The target is a tail protein from metagenomes, possibly a single domain of it.

Target sequence: MARVTRTITSDAFTDPVKLSGYFNLSISGTWTGTITVQRSFDLGDTWHDVDTFTANTEEYGLEPEHTNAVYYRIGAKSSAFTGGSCNLRLSN

Starting nanobody sequence (numbered sequentially): QVQLVETGGGLVQAGGSLRLSCATSGFTYSNAINGWYRQAPGKERELVASIWYYGGTIYADSVKGRFTISRDNAKNTISLEMNSLKPDDTAVYYCNIRDSLFPDYSNWGQGTQVTVSS

In silico complex, binder last:
Amino acid sequence: MARVTRTITSDAFTDPVKLSGYFNLSISGTWTGTITVQRSFDLGDTWHDVDTFTANTEEYGLEPEHTNAVYYRIGAKSSAFTGGSCNLRLSN
Amino acid sequence: QVQLVETGGGLVQAGGSLRLSCATSGFTYSNAINGWYRQAPGKERELVASIWYYGGTIYADSVKGRFTISRDNAKNTISLEMNSLKPDDTAVYYCNIRDSLFPDYSNWGQGTQVTVSS
Repeated sequence: MARVTRTITSDAFTDPVKLSGYFNLSISGTWTGTITVQRSFDLGDTWHDVDTFTANTEEYGLEPEHTNAVYYRIGAKSSAFTGGSCNLRLSN
Repeated sequence: QVQLVETGGGLVQAGGSLRLSCATSGFTYSNAINGWYRQAPGKERELVASIWYYGGTIYADSVKGRFTISRDNAKNTISLEMNSLKPDDTAVYYCNIRDSLFPDYSNWGQGTQVTVSS
């Protein structure tokens, strides 16, 4: 079972977590801005946007890679968080 | 300006252990990531291990289970404990610090040589 969480009040991301198959995400709190889910194929050196959210969300995702490490993080990119406090989780 | 000083390299026989240390000073970012990289002659610099803001770690497959990265924020040091060393681990080892939002790969120490003899 893998899990990362972070509560943010400014632009920031969770620590990375290795995910494969189905996983869950949670975005909650009272906040404004844009939350971005990202993944990395090079052990966290570079990151690619997967999806974005502008409201609280309970969703699932699917990482189809079964044999290689794929790391995920969730947070706010530079200048994307505009106010409040946002609770973030990625887990499976 | 970030200052990075690597120590702890040397010559060791295969199967041996070394502990590398990296002293950091200067500005740090609120989302700082610390990493160890290595570069063997004729090869590109590669990630060995990284430690993230809340203590999450990532390891290259070639070192997983043998190397351990750690950070002591009170002493401003990042360490790499290397066990079960192999000749293929021979390289110059570099530490770095970067911001996860604005990664800057221009801040490197001078490196420390690790040589693993068979």

All structures and effects described here are computed predictions, with nothing measured in the laboratory.

## Round 1: N31D

Carrying N31D in CDR1, the nanobody is predicted to bind more strongly than the starting design. N31 hydrogen-bonds to target R6 and touches A12, whereas D31 forms a salt bridge with R6, the likely source of the gain. Binder S100 also gains a hydrogen bond to target R73, and binder Y105 settles against target D45. This variant becomes the working design.

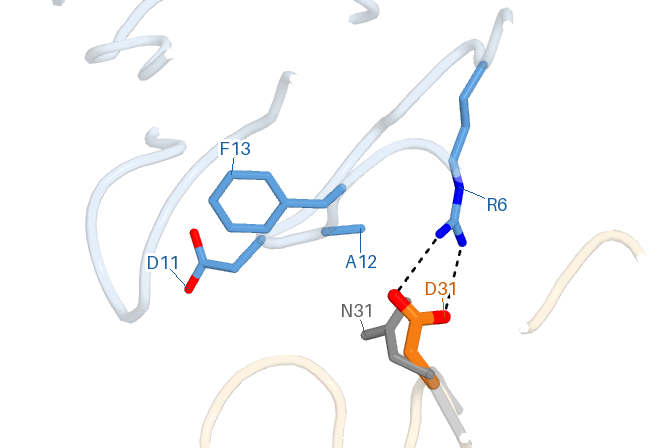
N31D near target R6, D11, A12 and F13, with the old side chain gray, the new one orange and target residues blue. These views use one predicted model apiece and draw its polar contacts as dashes; the text goes by what most predictions agree on, which may be fewer bonds.

## Round 2: I58L

On this prediction, I58L in CDR2 would make binding far weaker. Both isomers lie against target P16, L43 and Y71, although binder Y105 no longer rests on target D45. These contacts hardly explain so large a loss, but the β-branched isoleucine may fit this hydrophobic patch better. I58 stays.

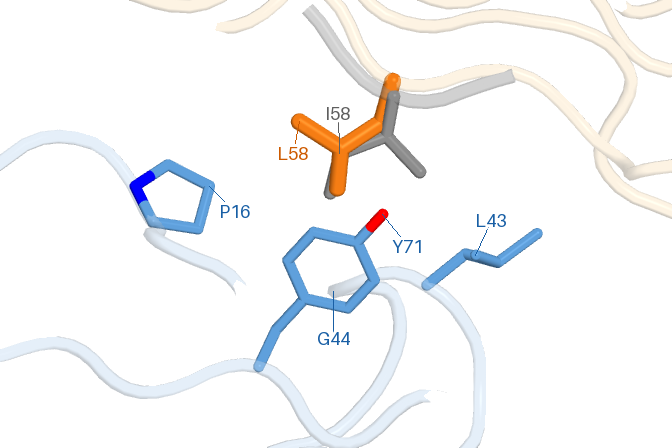
I58L beside target P16, L43, G44 and Y71.

## Round 3: Y54D and L101Q

Y54D with L101Q, set against the working design, gives a tie in predicted binding. In CDR2, D54 keeps the backbone hydrogen bond to target D15 but loses the tyrosine's packing and hydrogen bond with R6. In CDR3, Q101 still meets target F13 and K77, trading contact with D11 for a hydrogen bond to the A76 backbone. The substitutions may be individually neutral or may cancel, and neither is kept.

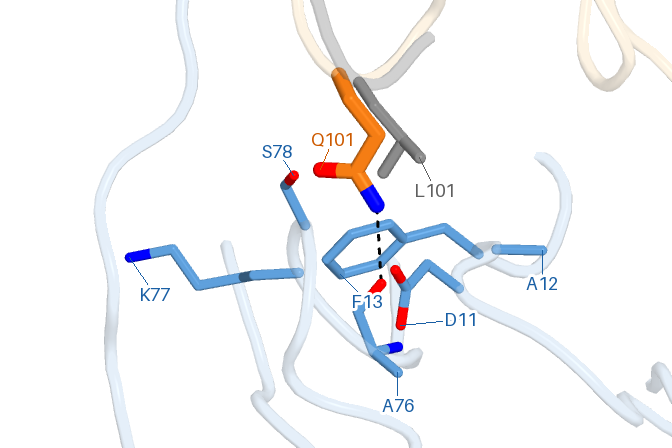
L101Q among target D11, F13, A76 and K77.

## Round 4: D31W

If D31W is engineered into the binder, the target is expected to find it a far looser partner. Tryptophan lies against target R6 but cannot pair with its charge. A new contact between binder Y54 and target D15 apparently does not make up for the salt bridge, and D31 is retained.

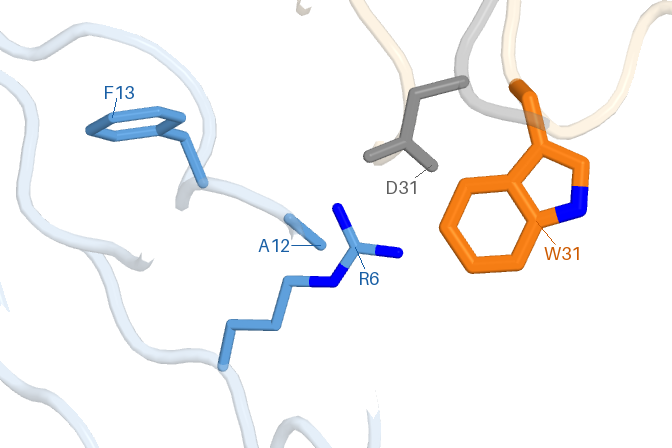
D31W beside target R6, A12 and F13.

## Round 5: I58R

I58R, compared with the working design, is computed to bind far more weakly. The variant cannot be placed reliably on the target, so its contacts are unknown. A long, charged side chain plausibly suits the hydrophobic patch of target P16, L43 and Y71 poorly. The substitution is dropped.

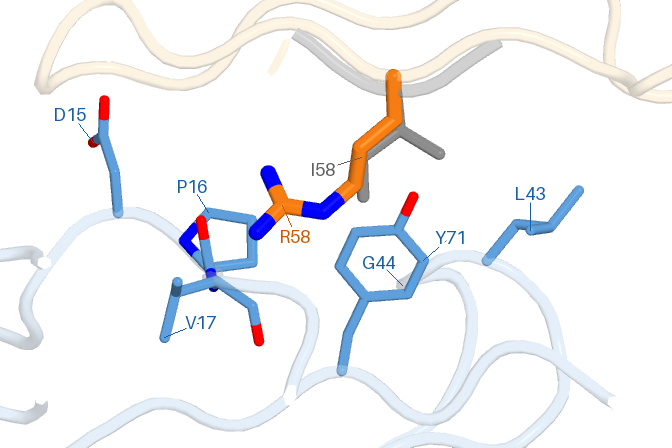
I58R laid onto the earlier design's pose, near target P16, L43 and Y71.

## Round 6: Y105H

With Y105H in CDR3, the binder's predicted affinity is about that of the working design. Histidine still rests on target D45 but lacks the tyrosine's hydrogen bond to that residue's backbone. Binder S100 also loses a hydrogen bond to target R73. Neither bond seems essential, but Y105 remains.

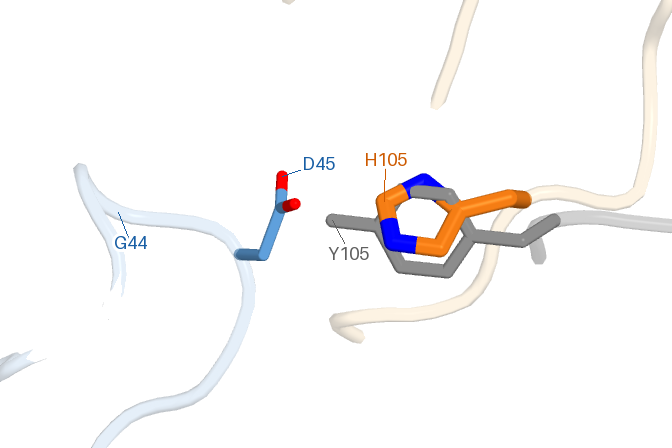
Y105H next to target G44 and D45.

## Round 7: Y53T and R98N

Together, Y53T and R98N would weaken binding, according to the prediction. In CDR2, T53 preserves the backbone hydrogen bond to target D15 but loses the ring's contact with R6. In CDR3, R98 forms a salt bridge with target D45, while N98 finds no lasting partner. Either loss could be responsible, and both substitutions are discarded.

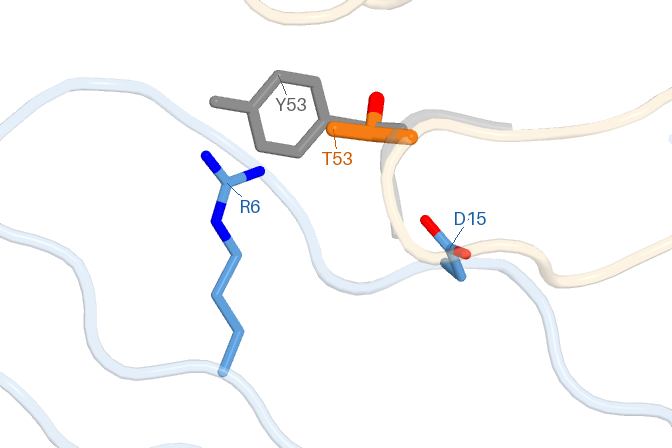
Y53T with target R6 and D15.

## Round 8: D31L

Between D31L and the working design, the advantage in modelled binding goes to the working design. Leucine touches target A12 and gives up the salt bridge to R6. As with tryptophan, nonpolar contact seems a poor replacement for the charge pair, so D31 stays.

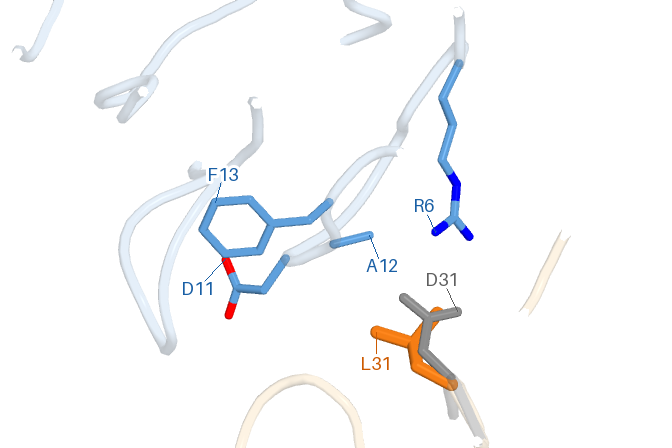
D31L near target R6, D11, A12 and F13.

## Round 9: W52I and Y105N

Introducing W52I and Y105N is predicted to give the target a much looser partner. In the working design, CDR2 residue W52 spans target D15, P16, G44 and W47, and binder Y105 engages target D45. No dependable arrangement emerges for the variant, which is set aside. Losing the broad indole is a plausible cause, though its effect cannot be separated from that of Y105N.

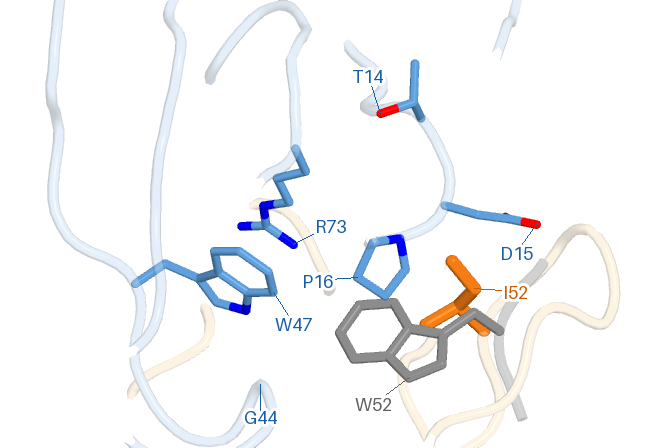
W52I among target D15, P16, G44 and W47.

## Round 10: W52Y and L101V

W52Y plus L101V comes out weaker than the working design in computed binding. Y52 still covers target D15 and P16 and hydrogen-bonds to the G44 backbone, but no longer reaches W47. V101 leaves target F13, adding A12 and S78 to its contacts with D11 and K77. Each smaller side chain thus loses an aromatic partner, and either may account for the decline. Neither is carried forward.

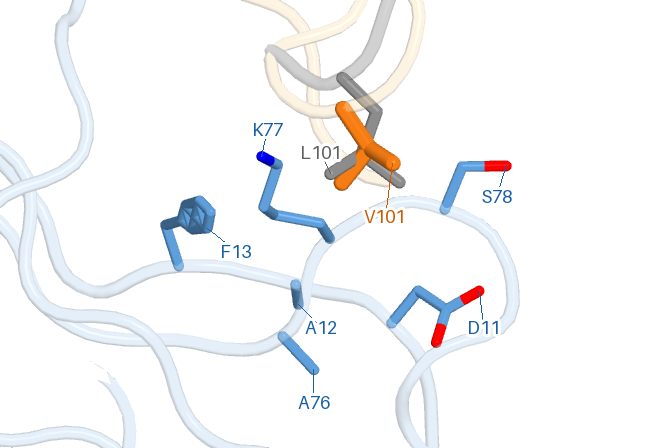
L101V among target D11, A12, F13, K77 and S78.

## Round 11: L101I

Carrying L101I, the binder is expected to bind about as well as the working design. Isoleucine exchanges target D11 and K77 for S78 while staying against F13, which suggests that F13 is the more important contact. The working design keeps L101.

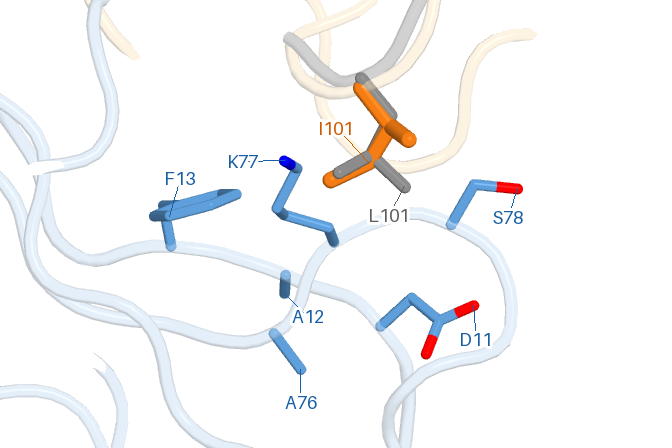
L101I beside target D11, F13, K77 and S78.

## Round 12: Y54E

On this prediction, Y54E would make binding stronger. Glutamate keeps the backbone hydrogen bond to target D15 and now lies against that residue, while the tyrosine's contacts with R6 disappear. The contacts do not explain the gain, particularly as two acidic residues now meet, though longer-range attraction to target R6 may contribute. Y54E joins the working design.

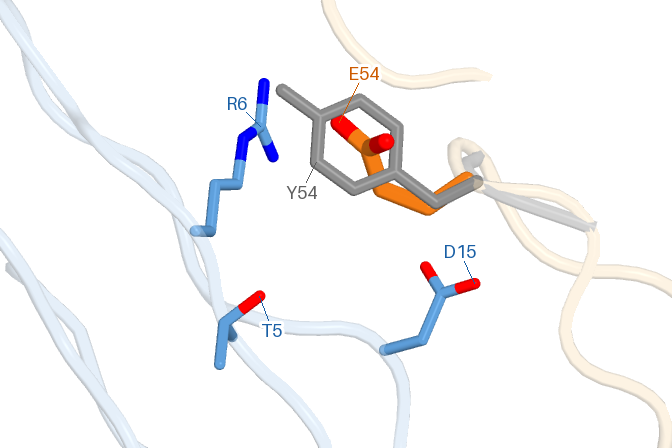
Y54E near target T5, R6 and D15.

## Round 13: G55V

G55V in CDR2, matched against the working design, is at a disadvantage in predicted binding. The backbone hydrogen bond to target D15 persists, but valine adds no contact, and binder S100 loses a hydrogen bond to target R73. Glycine may permit a loop conformation that valine strains. G55 is retained.

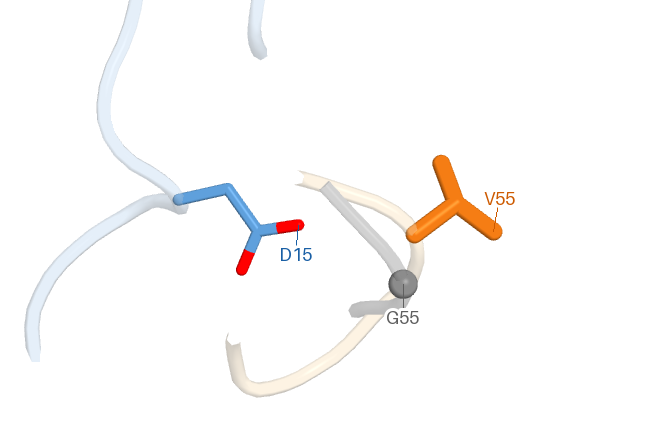
G55V next to target D15.

## Round 14: L101Y

With L101Y built in, the target is predicted to find the binder a far looser partner. Tyrosine keeps leucine's contacts with target D11 and F13, adds A12, and hydrogen-bonds to the D11 and A12 backbones. Binder S100 again loses a hydrogen bond to target R73, but that loss is tolerated in round 6. The contacts leave the result unexplained, although the ring may be too bulky here. L101 stays.

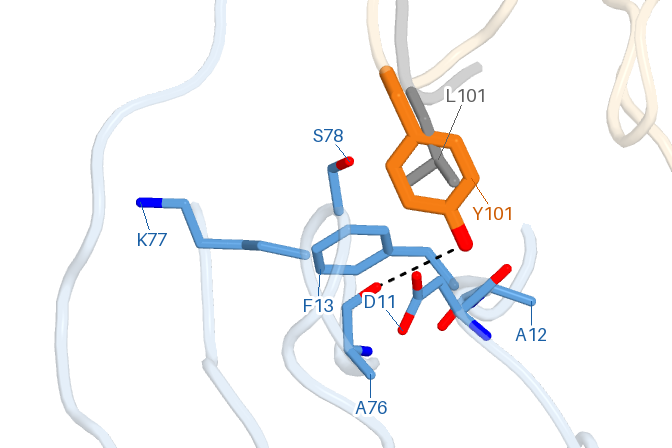
L101Y among target D11, A12 and F13.

## Round 15: G56T and D104E

G56T with D104E is stronger than the working design in modelled binding. In CDR2, T56 keeps the backbone hydrogen bond to target D15, adds another through its hydroxyl, and fits against D15 and P16. CDR3 position 104 makes no consistent target contact with either side chain. Elsewhere, binder R98 gains a hydrogen bond to the target G44 backbone and binder P103 meets target W47, while binder Y105 leaves target D45. The threonine offers the more direct explanation, but neither substitution is tested alone. Both enter the working design.

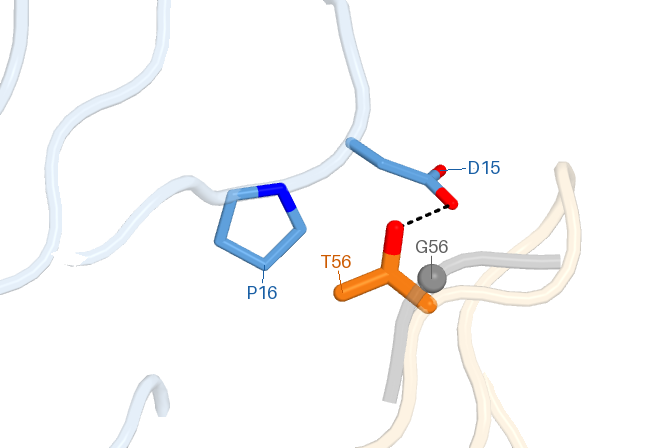
G56T beside target D15 and P16.

## Round 16: D31M and E54R

Carrying D31M and E54R, the binder is predicted to bind far more weakly than the working design. M31 touches target A12 instead of forming the salt bridge with R6. R54 keeps glutamate's contacts with target R6 and D15 but brings a positive charge close to R6, and binder Y53 loses its backbone hydrogen bond to target D15. Less favorable electrostatics around R6 probably explain the joint effect, and neither substitution is kept.

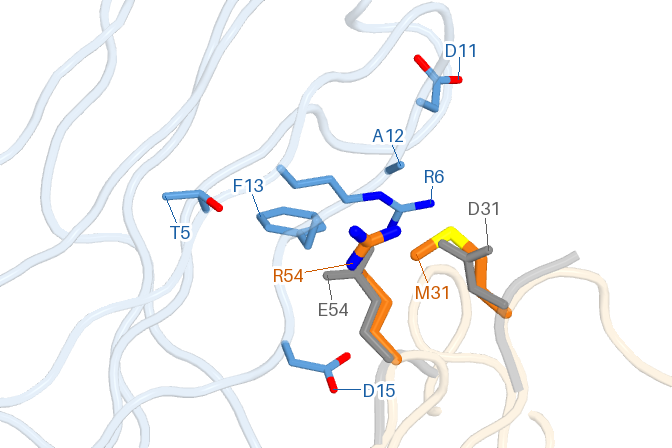
E54R and D31M near target R6, A12 and D15.

## Final design and target preferences

The best design carries N31D, Y54E, G56T and D104E. It is predicted to bind far more strongly than the starting nanobody, through a confidently modelled interface.

Final sequence: QVQLVETGGGLVQAGGSLRLSCATSGFTYSDAINGWYRQAPGKERELVASIWYEGTTIYADSVKGRFTISRDNAKNTISLEMNSLKPDDTAVYYCNIRDSLFPEYSNWGQGTQVTVSS

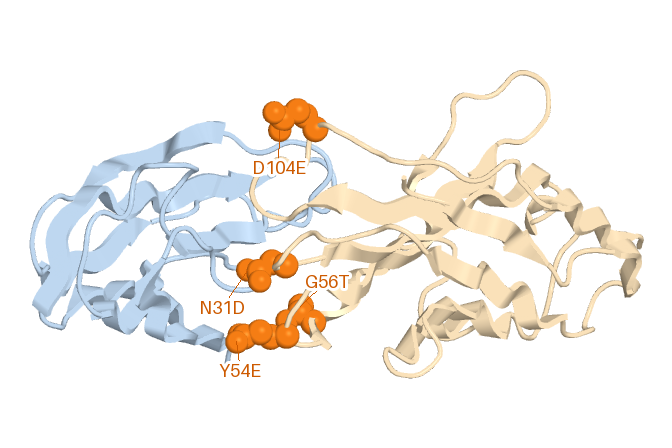
The final complex, with the target pale blue, the binder pale orange and side chains that differ from the start as orange spheres.

The predictions favor acidic binder residues near target R6: aspartate at 31 for a salt bridge and, for less clear reasons, glutamate at 54. CDR2 carries much of the interface, with the backbone of positions 53 to 56 hydrogen-bonding to target D15. Glycine is preferred to valine at 55, and threonine at 56 is favored, at least alongside E104. Binder position 58 calls for isoleucine against target P16, L43 and Y71, and position 101 for leucine or isoleucine against target F13. The binder's aromatic W52 and Y53, and its R98 paired with target D45, also appear worth keeping, though that evidence comes only from double substitutions. Binder position 105 tolerates histidine.

The predictions disfavor nonpolar residues at 31, leucine or arginine at 58, tyrosine at 101 and, less certainly, positive charge at 54 or a smaller side chain at 52. Matching charge and shape appears to matter more to this target than simply adding contacts.